A tryptophan near the start of the target's chain stands out in a site otherwise rich in leucines and acidic residues. The target is a Roadblock/LAMTOR2 domain-containing protein from Nocardia, possibly just one domain of it, and the binder is a nanobody. Every structure and outcome here is computed, and none is measured.

Target sequence: MVAWRETASDLAQSDLDGLLDEALTVAEQRLTEHGQLVPFGLVVDRKGTTQLITAEAAGATQSLALGTAAIGAMRSRIRAAALVVDVRLPDTGGDGVEVFLEHAEGIALTVLEPYRLEGENLSVSPLEASTAQRRIWR

Starting nanobody: QVQLQESGGGLVEAGGSLRLSCLGSGLRSSIRWVGWFRQAPGKEREFVASIRMKGGITNYADSVKGRFTISRDNAKNTVYLQMSSLKPEDTAVYYCAGQAALLSTVWGQGTQVTVSS

Co-folded model of the target and the binder:
């Protein structure tokens, strides 16, 4: 599971680490402030600037499809992307922030942050990561 | 290599307080999440408390809510567990664990906390 980290370029590692940190920060803020996570995307342009992409639709599957298409239309102008959705965790019955990450260098990951929200009190558990199929730079 | 080192354990009377420290070193990138776990003899290791290093979001096991406080000093790469109103059932080896990279978890060696009645 750590093999991509040791073989990826320093730029790709920095881009993906930065995207993950920003994605989790925004998701945690939305959960704390609004009690729910509206799906969104983030992209890093070729100059290294991060931008927020709106990806809301009727549910997580449609939101991922919308976000993937919107980000795909930008692929020549960006070098990394994230898609962020709220998911139900089948094994525990709880919830999680799911972050899909892809870099133009050919790296794709899914990262899960399990969470519990009790009123305004958000608690999070350790991240769980796995490799993923590329969606944007095929 | 990321390494974690606990300190601050010891013997304390019931009702007393201790502060545990978890110091991180050897980081290629910042630790994103730090948690404390404990294991009493003959029992499974259990979650105690955690902190998300960016943003400071905390999480506590029900058994310690209101008695334990987790905090961080990002400049020193250190996480603290302030334990108050200690009970004999808090007796355990306390471990810190951290996620420094997306895919890696690192554990400390543990520090003994013994609460006498």
């Amino acid at each position: 599971m750590v093999a991509w980290r040791e073989t990826a370029s320093d730029l790709a590692q920095s881009d993906l680490d930065g995207l993950l940190d920003e994605a989790l920060t925004v998701a945690e803020q939305r959960l704390t402030e609004h009690g729910q996570l509206v799906p969104f995307g983030l992209v890093v342009d070729r100059k290294g600037t991060t931008q927020l992409i709106t990806a809301e639709a009727a549910g997580a599957t449609q939101s991922l499809a919308l976000g993937t298409a919107a980000i795909g239309a930008m692929r020549s102008r960006i070098r990394a992307a994230a898609l962020v959705v709220d998911v139900r965790l089948p094994d525990t019955g709880g919830d999680g922030v799911e972050v899909f990450l892809e870099h133009a260098e050919g790296i794709a990951l899914t990262v899960l942050e399990p969470y519990r929200l009790e009123g305004e009190n958000l608690s999070v558990s350790p991240l769980e990561a796995s490799t993923a199929q590329r969606r944007i730079w095929r | 290599q990321v390494q974690l080192q606990e300190s601050g354990g010891g013997l304390v009377e019931a009702g007393g307080s201790l502060r545990l420290s978890c110091l991180g070193s050897g980081l290629r990138s910042s630790i994103r999440w730090v948690g404390w776990f404990r294991q009493a003899p003959g029992k499974e290791r259990e979650f105690v408390a955690s902190i998300r290093m960016k943003g400071g979001i905390t999480n506590y096991a029900d058994s310690v809510k209101g008695r334990f406080t987790i905090s961080r000093d990002n400049a020193k790469n250190t996480v603290y567990l302030q334990m108050s109103s200690l009970k004999p059932e808090d007796t355990a080896v306390y471990y810190c664990a951290g996620q420094a990279a997306l895919l890696s978890t690192v554990w400390g060696q543990g520090t003994q906390v013994t609460v006498s009645s």

Residues are numbered sequentially along each chain, without an antibody numbering scheme. Every swap is in the binder, and each mutant is built on and compared with the best design so far, the incumbent.

Rate R52Y/Q99S: does it help, hurt or leave binding unchanged?

Result: It is predicted to hurt. In the incumbent, CDR2's Arg52 forms salt bridges with target Glu28 and Glu113, while CDR3's Gln99 hydrogen-bonds to the backbone of target Leu127. The mutant has no reliable pose. Lost charge pairing is a plausible cause, but the two swaps cannot be separated.

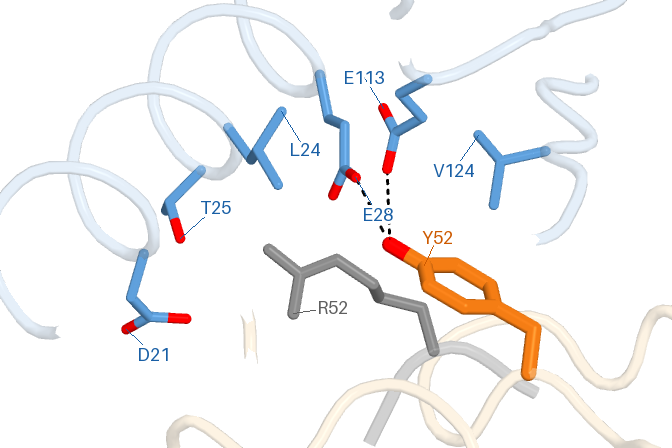
R52Y near target Asp21, Glu28 and Glu113, with the old side chain gray, the new one orange and target residues blue. Each close-up shows one of several predicted models, with close polar atoms joined by dashes; the text goes by what most predictions agree on, which may be fewer bonds.

What is the net effect of R28I on binding?

Result: Essentially none is predicted. CDR1's Arg28 pairs with target Asp10, whereas isoleucine makes no lasting contact. That salt bridge seems dispensable, but the incumbent stays.

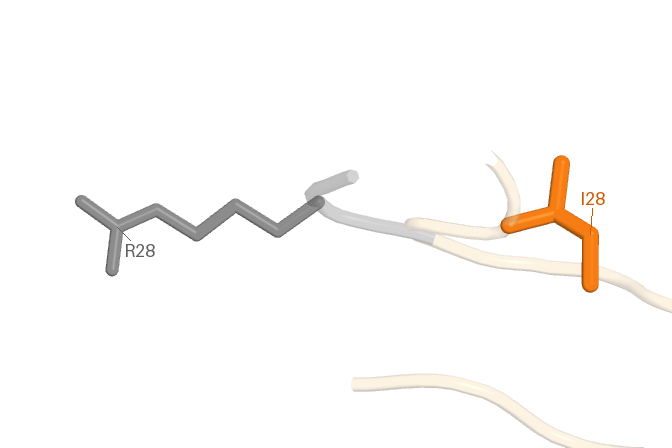
R28I, with the old binder laid onto the new pose and no target residue near enough to draw.

Would S50F tighten or loosen the grip on the target?

Result: Loosen it, by prediction. Ser50 in CDR2 only grazes target Val124, and with phenylalanine the model finds no convincing placement. The ring may be too bulky for the space.

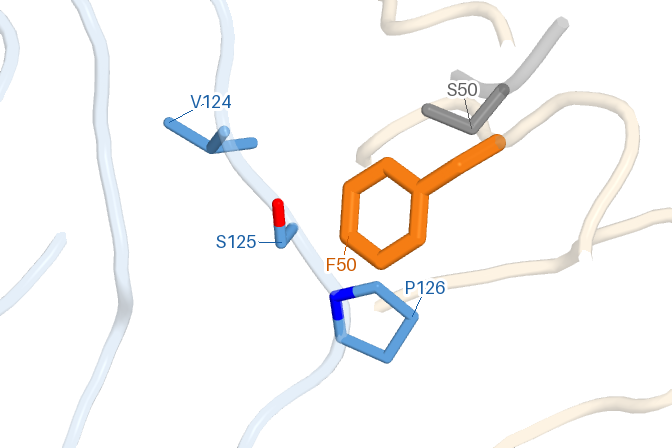
S50F beside target Val124, Ser125 and Pro126.

Does W33A help, hurt or make no difference?

Result: It hurts predicted binding. CDR1's Trp33 rests against target Ser125 and Pro126, and the alanine mutant docks uncertainly. A methyl group probably cannot replace the broad surface that an indole offers a proline.

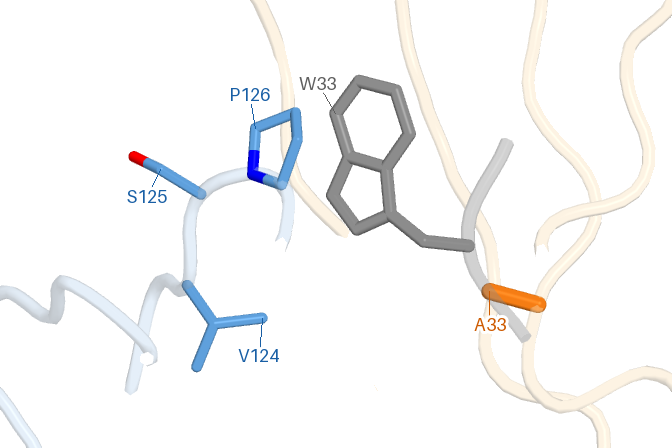
W33A beside target Val124, Ser125 and Pro126.

How does binding change overall with W33T/I57M?

Result: A net loss is computed. The swaps remove the Trp33 ring and alter CDR2's Ile57, which lies against target Glu28 and the strand from Leu122 to Val124. No dependable pose emerges. Losing tryptophan could be enough, so methionine remains unjudged.

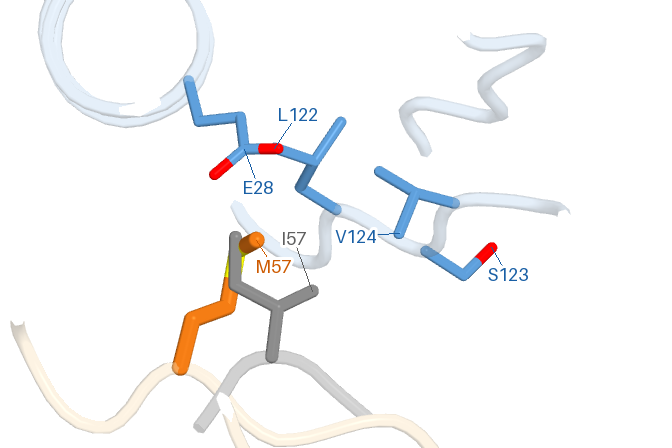
I57M near target Glu28, Leu122, Ser123 and Val124.

Would R28G/W33F/L102V make the hold tighter or looser?

Result: Looser, in the model. Arg28 loses its charge, Trp33 becomes a smaller aromatic, and CDR3's Leu102, which nestles against target Trp4 and Leu20, is shortened. The pose is unresolved. Since Arg28 appears dispensable, reduced packing is the likelier cause.

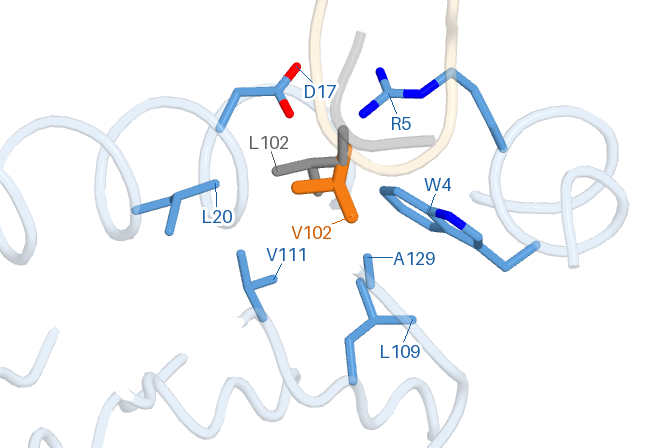
L102V among target residues including Trp4, Leu20 and Leu109.

Rate S104R: helpful, harmful or neutral?

Result: Harmful, as predicted. Ser104 in CDR3 has no persistent target contact, yet arginine leaves the binder without a trustworthy pose. The contacts do not explain why.

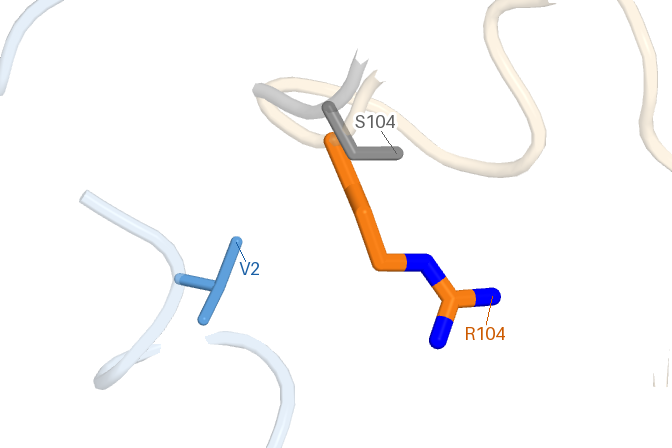
S104R near target Val2.

What does W33M/L102Y do to binding on balance?

Result: A net loss is predicted. Flexible methionine replaces the flat ring beside target Pro126, and a larger, more polar tyrosine replaces the leucine beside target Trp4. Either could spoil the fit, and no clear pose is found.

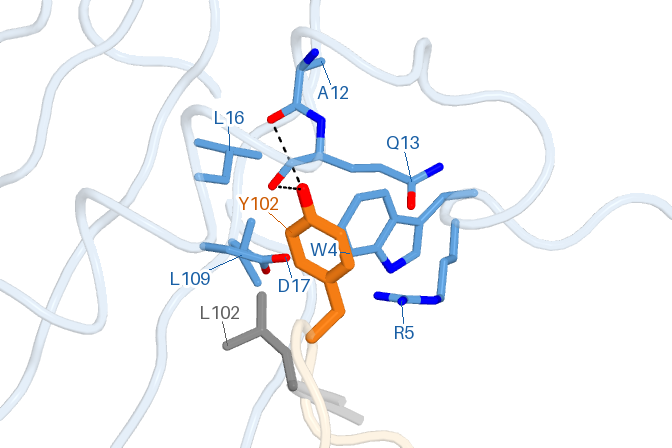
L102Y among target residues including Trp4, Leu16 and Asp17.

Would R32Y/I57L/L102I tighten or loosen the grip?

Result: Tighten it, the model says. At CDR1 position 32, tyrosine gives up arginine's salt bridges to target Asp17 and Asp21, but hydrogen-bonds to Asp17 and lies against Leu20, Asp21 and Leu127. Leu57 keeps most of isoleucine's contacts. Ile102 adds target Leu16 and Leu109 to Trp4 and Leu20. Broader hydrophobic packing may explain the gain, though no single swap can claim it. All three carry forward.

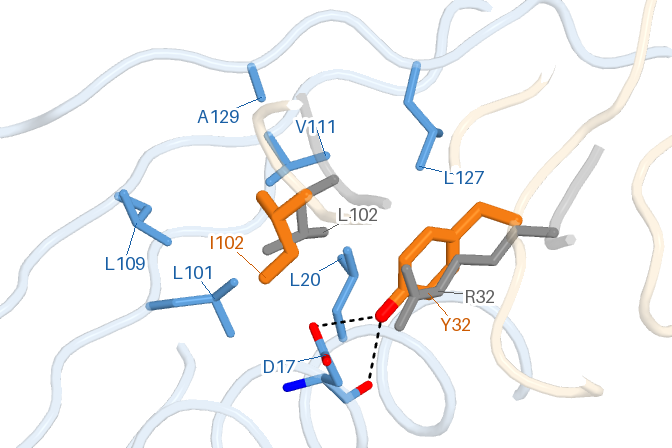
L102I and R32Y among target residues including Asp17, Leu20, Leu109 and Leu127.

Is R52V/I102L a help, a hindrance or neither?

Result: A predicted hindrance. Arg52 now bridges target Asp21, Glu28 and Glu113, whereas valine merely brushes Glu28 and Val124. Leu102 gains target Asp17 but loses Leu109. The binder's Tyr32 forms new hydrogen bonds to both glutamates, apparently without compensating.

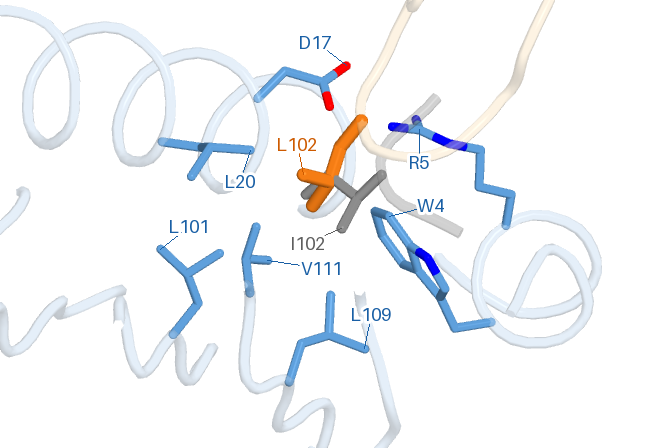
I102L among target residues including Trp4, Asp17, Leu20 and Leu109.

What is the net effect of R52K?

Result: A loss in computed binding. Lysine keeps the positive charge, yet the pose becomes unreliable. Arginine's longer reach and forked guanidinium group are probably needed to engage three target carboxylates at once.

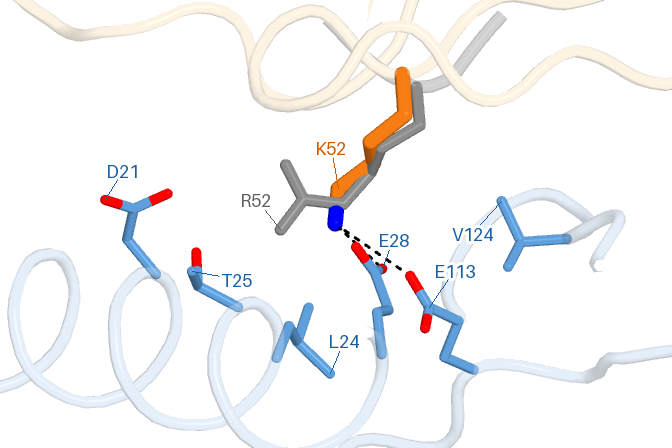
R52K facing target Asp21, Glu28 and Glu113.

Would A101G firm up or relax the hold?

Result: Firm it up, by prediction. CDR3's Ala101 presses against target Arg5, while glycine only skims Arg5 and Asp17. Neighbouring Ile102 gains a backbone hydrogen bond to target Trp4, suggesting that the loop settles more easily without the methyl group. Gly101 joins the incumbent.

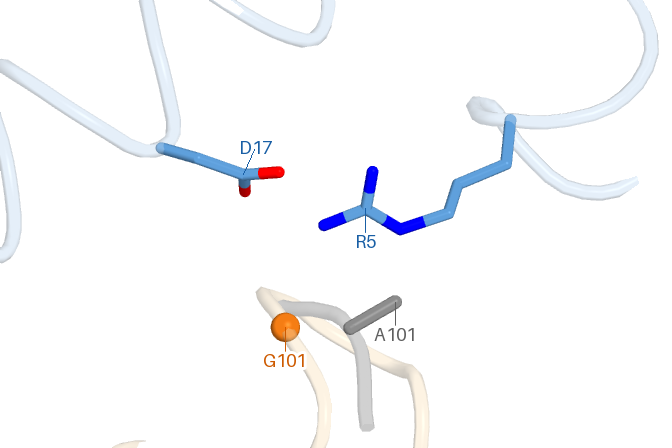
A101G beside target Arg5 and Asp17.

Rate G101K/S104Y: helps, hurts or neutral?

Result: It hurts predicted binding badly. Lys101 puts a positive charge against target Arg5, and Tyr104 hardly reaches target Val2. The Arg52 bridge to target Glu113 and the Ile102 bond to target Trp4 both vanish. Repulsion is a reasonable suspect, though tyrosine may contribute.

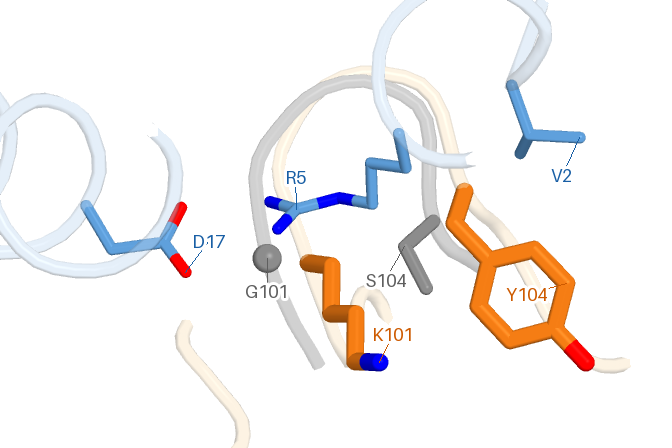
G101K and S104Y near target Val2, Arg5 and Asp17.

How does Y32Q affect binding overall?

Result: A net gain is predicted. Glutamine drops tyrosine's hydrogen bond to the target Asp17 backbone, keeps Leu20, Asp21 and Leu127, and adds Leu24. A slimmer polar side chain may suit this mixed acidic and oily surface, although contacts elsewhere are both gained and lost. Gln32 is kept.

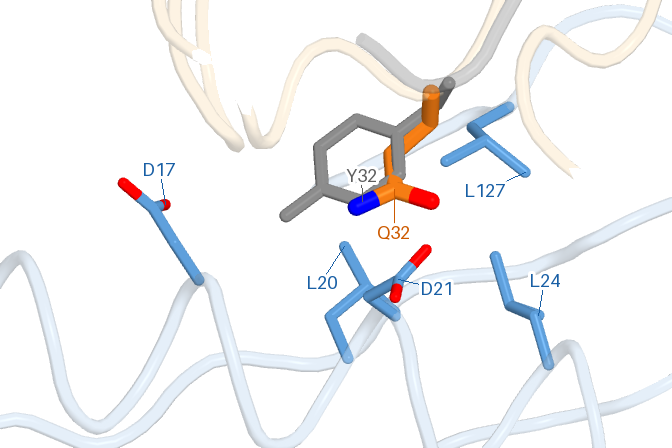
Y32Q among target Asp17, Leu20, Asp21, Leu24 and Leu127.

Would T58L/Q99R strengthen or weaken the grip?

Result: Strengthen it, in the model. CDR2's Thr58 lightly touches the target strand, and leucine makes no stable contact. Arg99 leans on target Leu127, which glutamine by now only grazes. The pose shifts, bringing framework Phe47 onto target Ser123 and Val124 and letting Gln32 bond to the target Asp17 backbone. The gain may come from this repositioning, and both swaps carry forward.

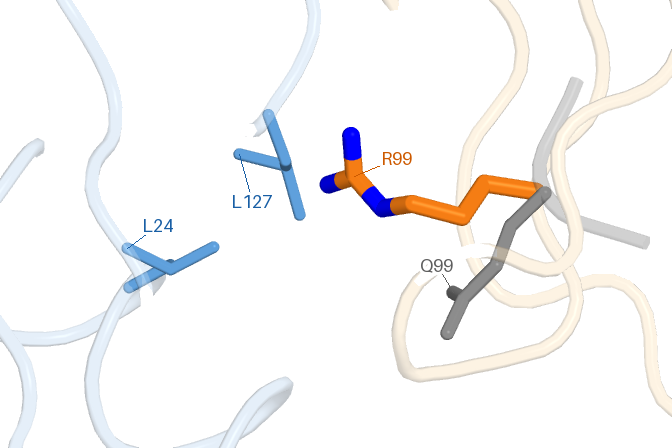
Q99R near target Leu24 and Leu127, with the old binder laid onto the new pose.

Does I102D help, hurt or change nothing?

Result: It is predicted to hurt severely. Ile102 sits among target Trp4, Leu16, Leu20, Leu101 and Leu109, and aspartate leaves no credible pose. Burying a carboxylate in this hydrophobic pocket, close to target Asp17, is probably very costly.

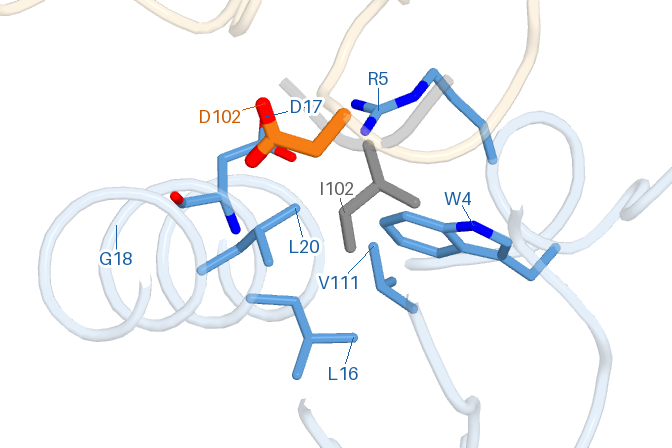
I102D among target residues including Trp4, Leu16, Asp17 and Leu20.

What is the net effect of R52Y/N59D?

Result: A large computed loss, with no settled pose. Tyrosine removes the charge behind Arg52's three salt bridges. CDR2's Asn59 hydrogen-bonds to target Glu28, which aspartate would likely repel. Both swaps seem ill suited to this acidic patch.

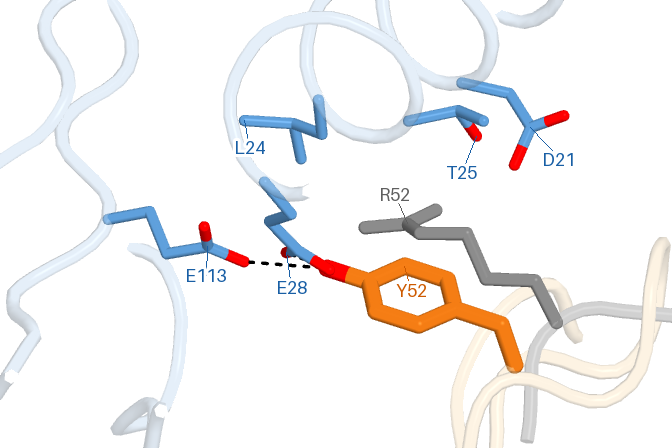
R52Y near target Asp21, Leu24, Thr25, Glu28 and Glu113.

Would G55S/L103V tighten or loosen the grip?

Result: Tighten it, by prediction. In CDR2, Ser55 just reaches target Thr25, where glycine had no lasting contact. In CDR3, Val103 gives up leucine's contacts with target Met1 and Ala129. These changes do not account for the gain, but both swaps are kept.

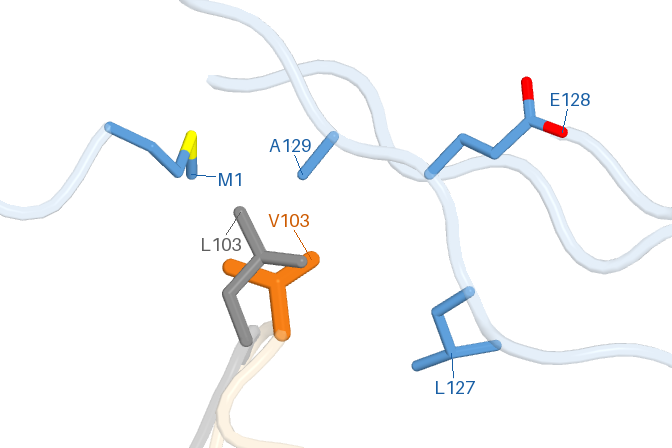
L103V near target Met1, Leu127, Glu128 and Ala129.

That mutant is the best design overall. It carries R32Q/G55S/I57L/T58L/Q99R/A101G/L102I/L103V, has a confidently modelled interface, and is predicted to bind far better than the start.

Final nanobody: QVQLQESGGGLVEAGGSLRLSCLGSGLRSSIQWVGWFRQAPGKEREFVASIRMKSGLLNYADSVKGRFTISRDNAKNTVYLQMSSLKPEDTAVYYCAGRAGIVSTVWGQGTQVTVSS

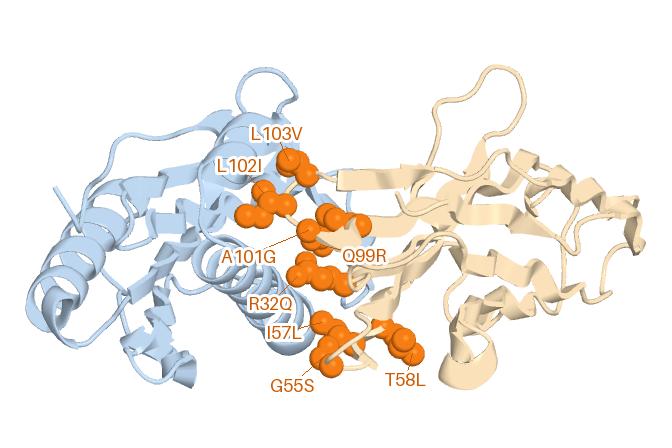
The final complex, with the target pale blue, the binder pale orange and side chains that differ from the start as orange spheres.

For this target, the predictions favor three anchors on the binder: arginine at 52 for target Asp21, Glu28 and Glu113; isoleucine at 102 for the hydrophobic pocket around target Trp4; and tryptophan at 33 beside the target's Val124 to Pro126 stretch, which framework Phe37, Phe47 and Trp107 also cover. Around these, they favor neutral, polar Gln32 and Asn59 against the target's acidic helix, Leu57 along that helix, the long Arg99 against target Leu127, and glycine at 101.

They disfavor replacing Arg52, even with lysine, shrinking Trp33, adding bulk at 50, and placing arginine at 104 or an acid at 102. A positive charge at 101 or a negative one at 59 also looks unwise, though each is seen only alongside another swap.